# Side-chain changes in a nanobody against a PqqD family protein

The target, a PqqD family protein from an unclassified Sphingomonas, presents a site where strands meet helices. Strand backbone needs hydrogen-bond partners, nonpolar side chains favor burial, and polar groups cost energy to strip of water. A binder has to reconcile these demands. All structures and outcomes here are computed, and none has been tested experimentally.

Target sequence: MNDMTLDDGSMIARNEALVAAQVGDQAMLMDLDSGAMFQLNRTGARIWELVETPCTLADLIAALERGFPGGGDTLRDDVVAFVAQMRETGLLEISA

Starting nanobody: QVQLVESGGGLVQAGGSLRLSCAASGSISNFYEMGWYRQAPGKQRELVAVIDDGGSTKYADSVEGRSTISSDNAKNTVYLQLSSLKPEDTAVYYCNAKGYINSGFDLEYSYWGQGTQVTVSS

In silico complex, binder last:
């Protein structure tokens, strides 16, 4: 369900209009044109770090599985849902 | 890509009324707070009124008793009714919307509108 617009080959990239700062284990981001503000917790900030260069959804999930062992069978679904939300809020761009 | 679109500003005589509207566009619909701020020339942006997703409201002292904030959650729209307007209410009024996603990957976000001018003549 959550991956109806995403598949393993989808390319995930940062919205390059955002400026970002790491604050502790969180990320703070701003769109300089609109003034939109975003704050990610430590696990969301890890996703932001991993897409410093564009990567596929499959590669992102694999990297997160290595970083969060014991995430079990829900990690993929959670990541797919969150990446879709990051797209919808304007943090990420996703292409086939 | 969420945009906040304000309307309802304009020129009005002192003692008059205006109703401002702000609608959030895009696919995001889970804002926990929407509201209005204003900025007069040479001053800092200040709160006017906010309403949360449970209907609780908060007003700045300067407009309490002569303003009403309300929302249409089905349309992601917030309204501000201003009455008994004074020249000191002259400002650009900005809509703000705040939301967050709690799914183990917490994301807090906020958006601003471009502003709508309210000018109150004496």
């Amino acid at each position: 369900m959550n991956d109806m617009t995403l598949d393993d080959g989808s390319m995930i990239a940062r919205n390059e209009a955002l400026v970002a700062a790491q604050v502790g284990d969180q990320a703070m981001l701003m769109d300089l044109d609109s003034g939109a503000m975003f704050q990610l917790n430590r696990t969301g900030a890890r996703i932001w770090e991993l897409v410093e260069t564009p990567c596929t959804l499959a590669d992102l999930i694999a990297a997160l599985e290595r970083g969060f062992p014991g995430g079990g069978d829900t990690l993929r679904d959670d990541v797919v849902a969150f990446v879709a939300q990051m797209r919808e809020t304007g943090l990420l761009e996703i292409s086939a | 890509q969420v945009q906040l679109v304000e309307s309802g500003g304009g020129l009005v005589q002192a003692g008059g009324s205006l109703r401002l509207s702000c609608a959030a566009s895009g696919s995001i619909s889970n804002f926990y707070e929407m509201g209005w701020y204003r900025q007069a020339p040479g001053k800092q942006r200040e709160l006017v009124a906010v309403i949360d997703d449970g209907g609780s409201t908060k007003y700045a002292d300067s407009v309490e008793g002569r303003s009403t904030i309300s929302s249409d959650n089905a349309k992601n729209t917030v309204y501000l009714q201003l009455s008994s307007l004074k020249p000191e209410d002259t400002a650009v009024y900005y809509c703000n919307a705040k939301g967050y996603i709690n799914s183990g990957f917490d994301l807090e976000y906020s958006y601003w509108g471009q502003g709508t001018q309210v000018t109150v003549s004496s």

Numbering runs sequentially along each chain, without an antibody scheme. Changes are always in the binder, and each design is compared with the template, the leading sequence at that point.

Design 1. Together, p.Phe105Ser and p.Tyr109Trp rank far lower than the starting template. In that template's CDR3 loop, Phe105 nestles among target Thr43, Ile47, Asp78, Val79 and Phe82, while Tyr109 lies against target Phe38 and Thr89. The variant has no reliable placement. Serine probably leaves a hydrophobic pocket empty, though the bulkier tryptophan may contribute.

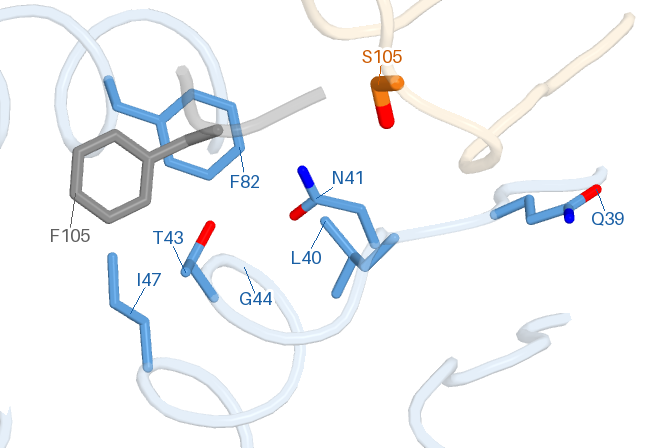
p.Phe105Ser overlaid on the template's pose near target Thr43, Ile47 and Phe82, with the old side chain gray, the new orange and target residues blue. Each close-up shows one of several predicted models, with close polar atoms joined by dashes; a bond that most other predictions lack is treated as absent in the text.

Design 2. The change p.Asp106Glu is expected to help, and it enters the template. Both acids touch target Asn41 and hydrogen-bond to it through their backbone. Glutamate reaches one methylene farther, but the unchanged contacts do not explain the gain.

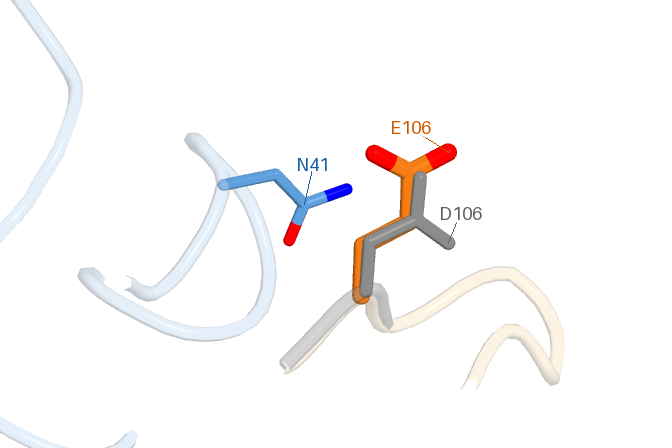
p.Asp106Glu beside target Asn41.

Design 3. The combination p.Phe105Met, p.Glu106Asp and p.Tyr109Asp is computed to be strongly unfavorable and yields no dependable model of the complex. Aspartate at 106 was compatible with the starting pose, so suspicion falls on the lost rings. Flexible methionine may fill the pocket poorly, and Asp109 would bring charge toward target Phe38.

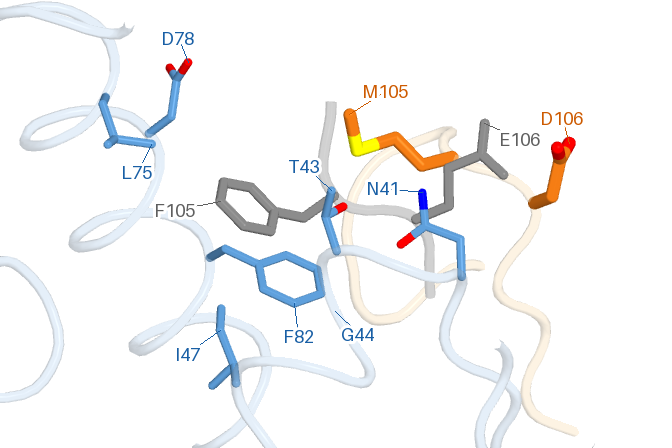
p.Phe105Met and p.Glu106Asp superimposed on the template's pose, near target Asn41, Ile47 and Phe82.

Design 4. With p.Tyr100Arg and p.Gly104Phe, the binder ranks higher, and both changes carry forward. Neither residue at 100 touches the target consistently. Phe104 keeps glycine's backbone hydrogen bonds to target Asn41 and Thr43 and adds a ring against Thr43, Phe68 and Leu75. Covering that largely nonpolar patch is the likelier benefit, although neither change is tested alone.

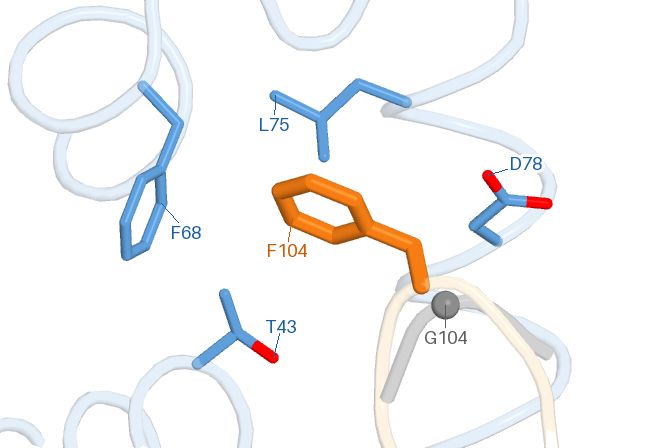
p.Gly104Phe with target Thr43, Phe68, Leu75 and Asp78.

Design 5. Pairing p.Leu107His with p.Glu108Asp is expected to hurt badly. The template's Leu107 sits among target Phe38, Leu40, Phe82, Thr89 and Leu91, and Glu108 pairs its backbone with target Gln39. The variant cannot be positioned with confidence. Polar histidine may suit the greasy cluster poorly, and aspartate is a weak strand former.

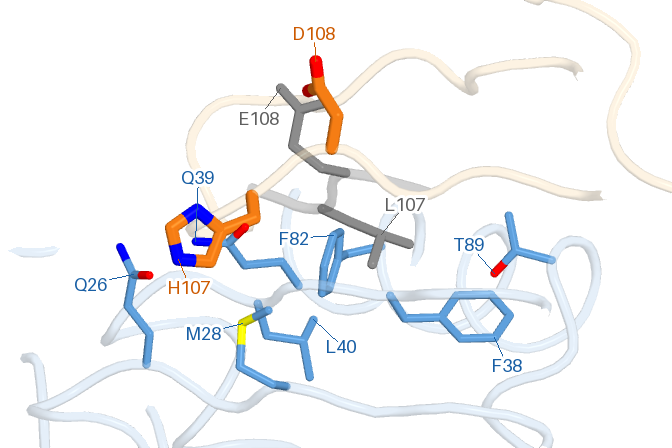
p.Leu107His and p.Glu108Asp mapped onto the template's pose, near target Phe38, Gln39, Leu40 and Phe82.

Design 6. On its own, p.Ile101Arg ranks about level, so the template stays. Both side chains rest against target Phe82 and Gln85, suggesting that arginine's hydrocarbon stem can stand in for isoleucine.

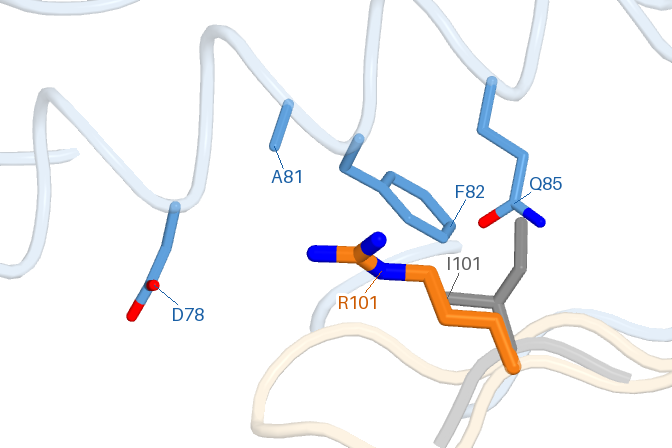
p.Ile101Arg beside target Phe82 and Gln85.

Design 7. Combining p.Ile101Arg, p.Ser103Gly and p.Glu108Ile is computed to be favorable, and the template takes all three. Arg101 now hydrogen-bonds to target Gln85, and Gly103 grazes target Asn41, where serine had no consistent contact. Ile108 retains backbone pairing with target Gln39 and also leans against it. Since arginine alone was neutral, the gain presumably needs one or both companions: glycine may ease the turn, and branched isoleucine suits a strand.

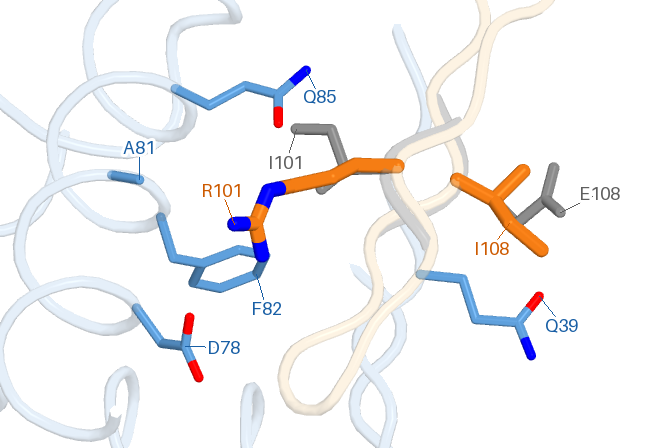
p.Ile101Arg and p.Glu108Ile with target Gln39, Phe82 and Gln85.

Design 8. A variant carrying p.Arg101Leu, p.Phe104His and p.Tyr109Ile ranks much lower. Leu101 cannot hydrogen-bond to target Gln85. His104 gives up target Phe68 and the backbone bond to Asn41, bonding to target Asp78 instead. Ile109 keeps target Phe38 but loses Thr89, as do binder Ile28 and Leu107. The new polar bonds apparently cannot offset these scattered losses, for which no single change can be blamed.

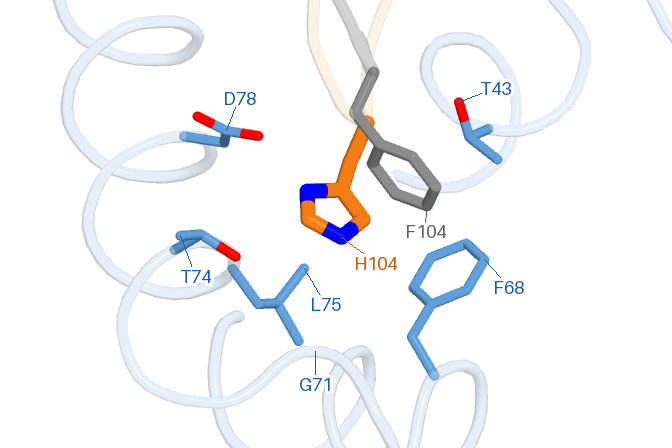
p.Phe104His among target Phe68, Thr74, Leu75 and Asp78.

Design 9. The single change p.Ser110Pro is expected to hurt severely. Ser110 pairs its backbone with target Met37. Proline touches target Ala36, Met37 and Phe38, but it has no amide hydrogen and the pairing disappears. Binder Ile28 also loses target Glu88 and Thr89, and Arg101 its bond to target Gln85, suggesting that a disrupted strand unsettles distant contacts.

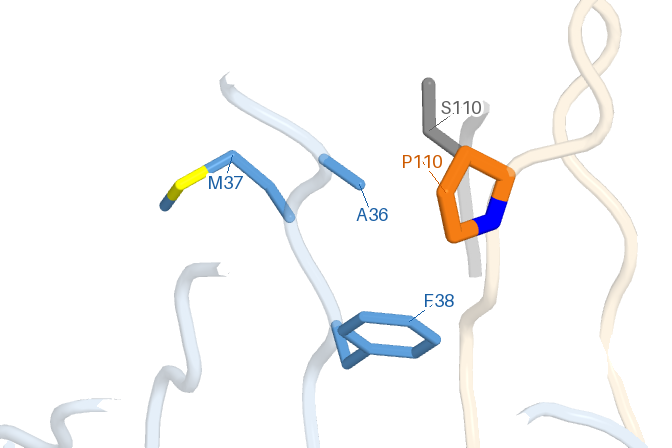
p.Ser110Pro alongside target Ala36, Met37 and Phe38.

Design 10. Introducing p.Tyr111Lys is computed to be roughly neutral and is not kept. Lysine preserves the hydrogen bond to target Thr89's backbone but loses the ring's contacts with Ala36, Phe38 and Thr89. Binder Ile28 also slips off Thr89. New backbone bonds from binder Gln1 and Val2 to target Glu88 may compensate.

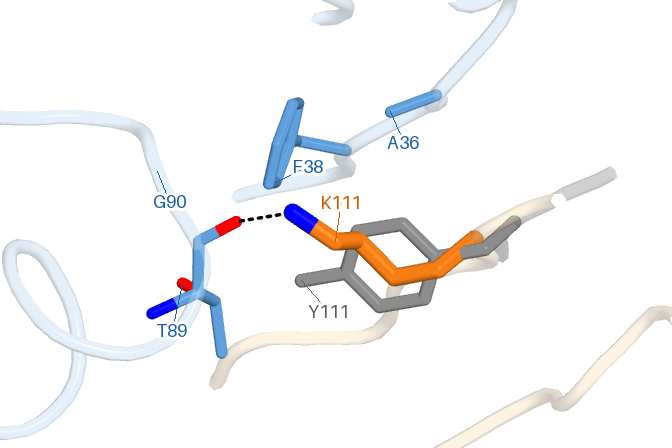
p.Tyr111Lys near target Ala36, Phe38, Thr89 and Gly90.

Design 11. With p.Tyr111Phe, the ranking hardly moves and tyrosine stays. The ring still covers target Ala36, Phe38 and Thr89, but without a hydroxyl the bond to Thr89's backbone is gone. Given the lysine result, either ring contact or that bond seems dispensable on its own.

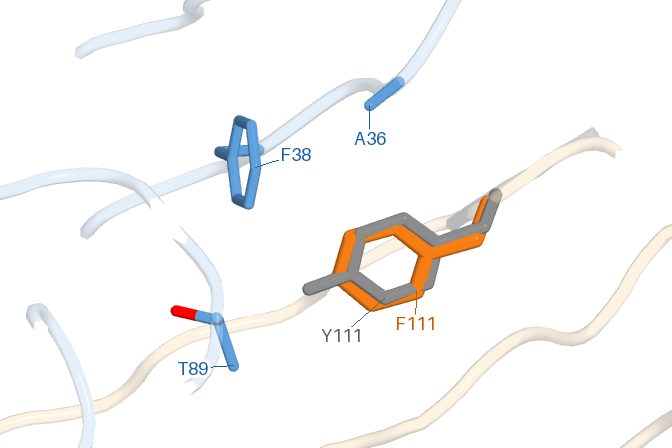
p.Tyr111Phe with target Ala36, Phe38 and Thr89.

Design 12. Truncation by p.Phe105Ala is computed to be unfavorable. Alanine still touches target Thr43 and Phe82 but cannot reach Ile47, Leu75 or Val79, and binder Leu107 loses target Phe82, Thr89 and Leu91. New hydrogen bonds to target Asp78 and a salt bridge to it from binder Arg101 do not make up the difference. This isolated change suggests that the ring both fills its pocket and helps seat Leu107.

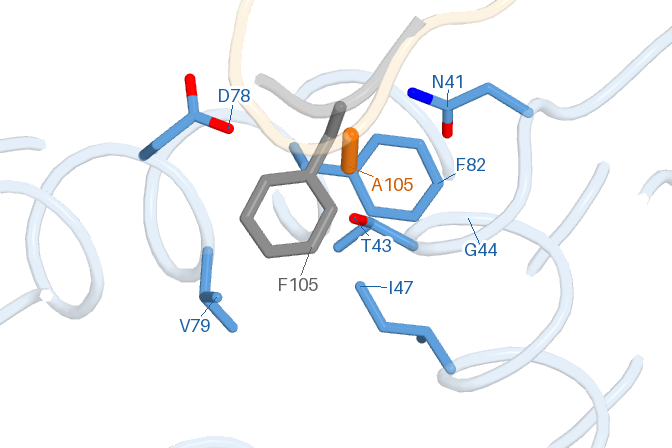
p.Phe105Ala amid target Thr43, Ile47, Val79 and Phe82.

Design 13. The change p.Glu106Ser is expected to make little difference, and the template is retained. Serine keeps the backbone bonds to target Asn41 and adds one from its side chain. Negative charge therefore seems unnecessary here, though glutamate's advantage over aspartate remains unexplained.

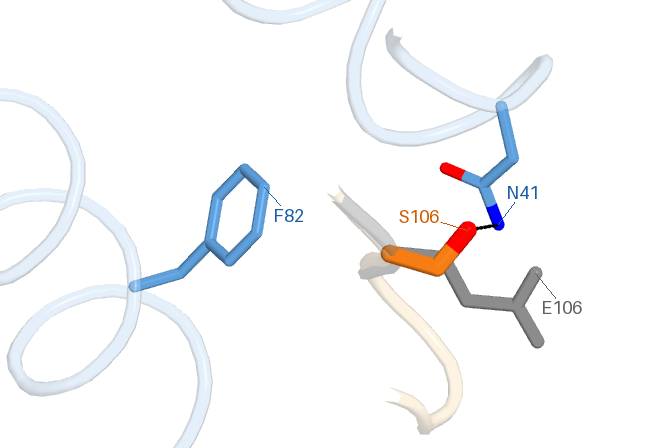
p.Glu106Ser near target Asn41 and Phe82.

Design 14. In CDR1, p.Ser27Gly ranks about even and is not adopted. Ser27 hydrogen-bonded to target Glu88 in the starting design but only brushes it in the template, as does glycine. The hydroxyl apparently has little left to contribute.

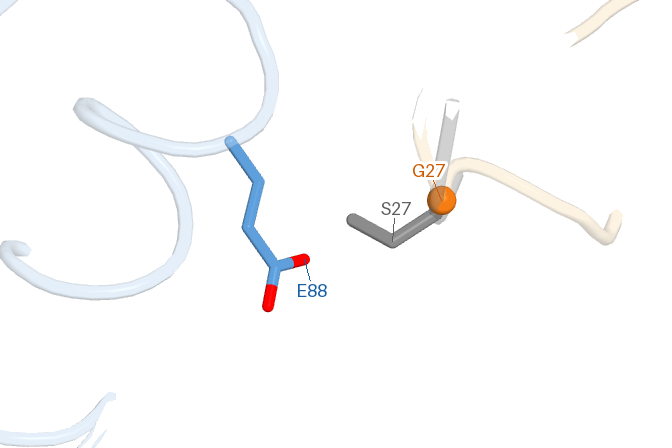
p.Ser27Gly beside target Glu88.

Design 15. Together, p.Ser27Ile and p.Leu107Glu are computed to be highly unfavorable, leaving the binding geometry uncertain. Position 27 is peripheral, whereas glutamate at 107 would push a carboxylate among target Phe38, Leu40 and Leu91. That desolvation cost is the likelier cause, although added bulk at 27 is not tested separately.

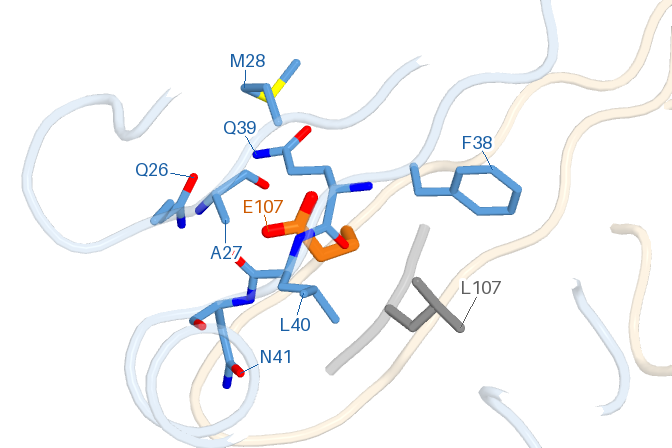
p.Leu107Glu set onto the template's pose, near target Phe38, Gln39 and Leu40.

Design 16. The pair p.Phe104Tyr and p.Tyr109Val ranks lower. Tyr104 keeps the backbone bonds to target Asn41 and Thr43 but loses Phe68 and Leu75. Val109 still touches target Phe38 and Thr89, while binder Ile28 loses target Glu88. As with histidine, a more polar ring may suit the patch at 104 less well, but the smaller residue at 109 could also matter.

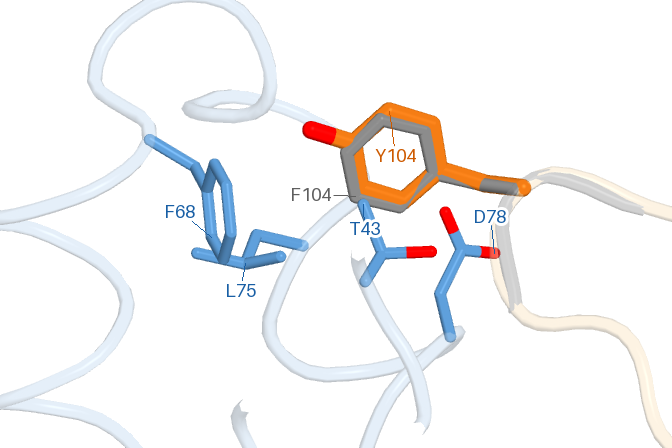
p.Phe104Tyr with target Thr43, Phe68 and Leu75.

Design 17. Combining p.Phe105Tyr, p.Tyr109Asn and p.Ser110Phe is expected to hurt greatly, and no trustworthy arrangement emerges. Tyrosine would add a hydroxyl to the pocket near target Ile47 and Val79, while asparagine removes a ring from target Phe38. Phe110 could in principle still pair with target Met37. Their separate effects are unknown.

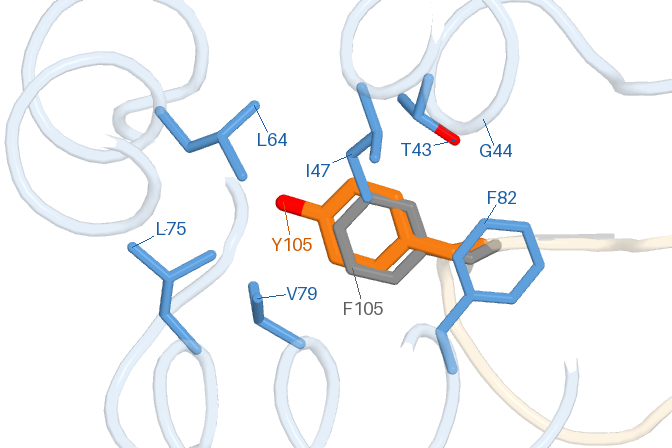
p.Phe105Tyr overlaid on the template's pose, among target Ile47, Leu64, Val79 and Phe82.

Design 18. The set p.Asp53Ser, p.Arg101Phe and p.Ile108Lys ranks alongside the template without replacing it. Position 53, in CDR2, makes no lasting target contact with either residue. Phe101 trades the hydrogen bond to target Gln85 for contact with Ala81, and Lys108 preserves both backbone pairing and contact with target Gln39. These positions appear tolerant, though offsetting effects are possible.

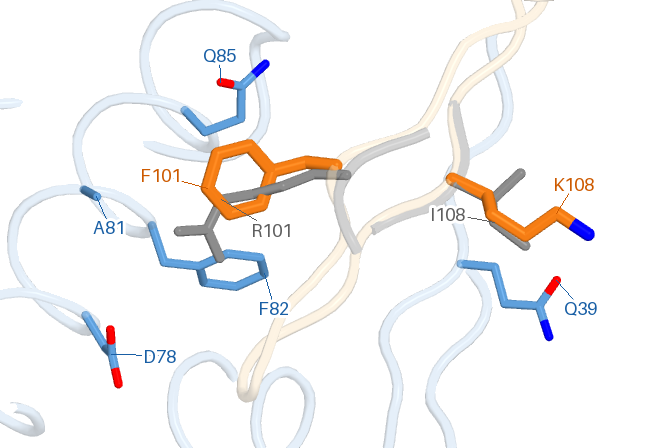
p.Arg101Phe and p.Ile108Lys with target Gln39, Ala81, Phe82 and Gln85.

The best overall is design 7, which ranks far higher than the start and has a confidently predicted interface. It carries p.Tyr100Arg, p.Ile101Arg, p.Ser103Gly, p.Gly104Phe, p.Asp106Glu and p.Glu108Ile.

Final nanobody: QVQLVESGGGLVQAGGSLRLSCAASGSISNFYEMGWYRQAPGKQRELVAVIDDGGSTKYADSVEGRSTISSDNAKNTVYLQLSSLKPEDTAVYYCNAKGRRNGFFELIYSYWGQGTQVTVSS

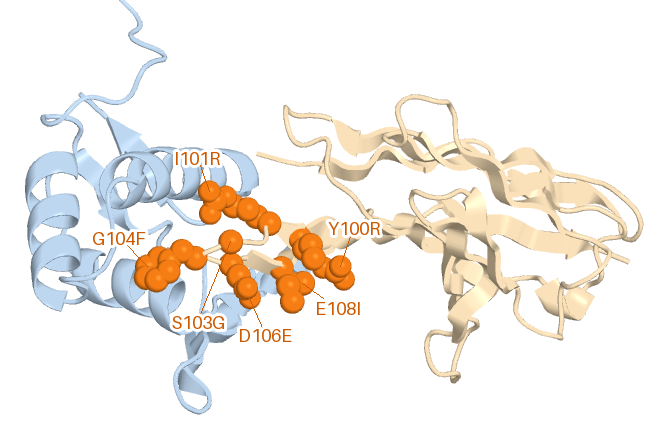
The final complex, with the target pale blue, the binder pale orange and side chains that differ from the start as orange spheres.

The predictions favor a CDR3 that pairs its backbone at 106, 108 and 110 with target Asn41, Gln39 and Met37 while covering the neighboring nonpolar surface. They favor phenylalanine at 105 in the pocket formed by target Ile47, Val79 and Phe82. From combined changes only, they also favor leucine at 107 between target Phe38 and Leu91, phenylalanine at 104 against target Phe68 and Leu75, and tyrosine at 109 over target Phe38.

There is more freedom at binder position 101 (isoleucine, arginine or phenylalanine), 106 (glutamate or serine), 108 (isoleucine or lysine) and 111 (tyrosine, phenylalanine or lysine). The predictions argue against proline at 110, shrinking 105 and, less directly, polar groups at 104, 105, 107 or 109. In these models, extra hydrogen bonds do not repay the loss of well-fitted hydrophobic contacts.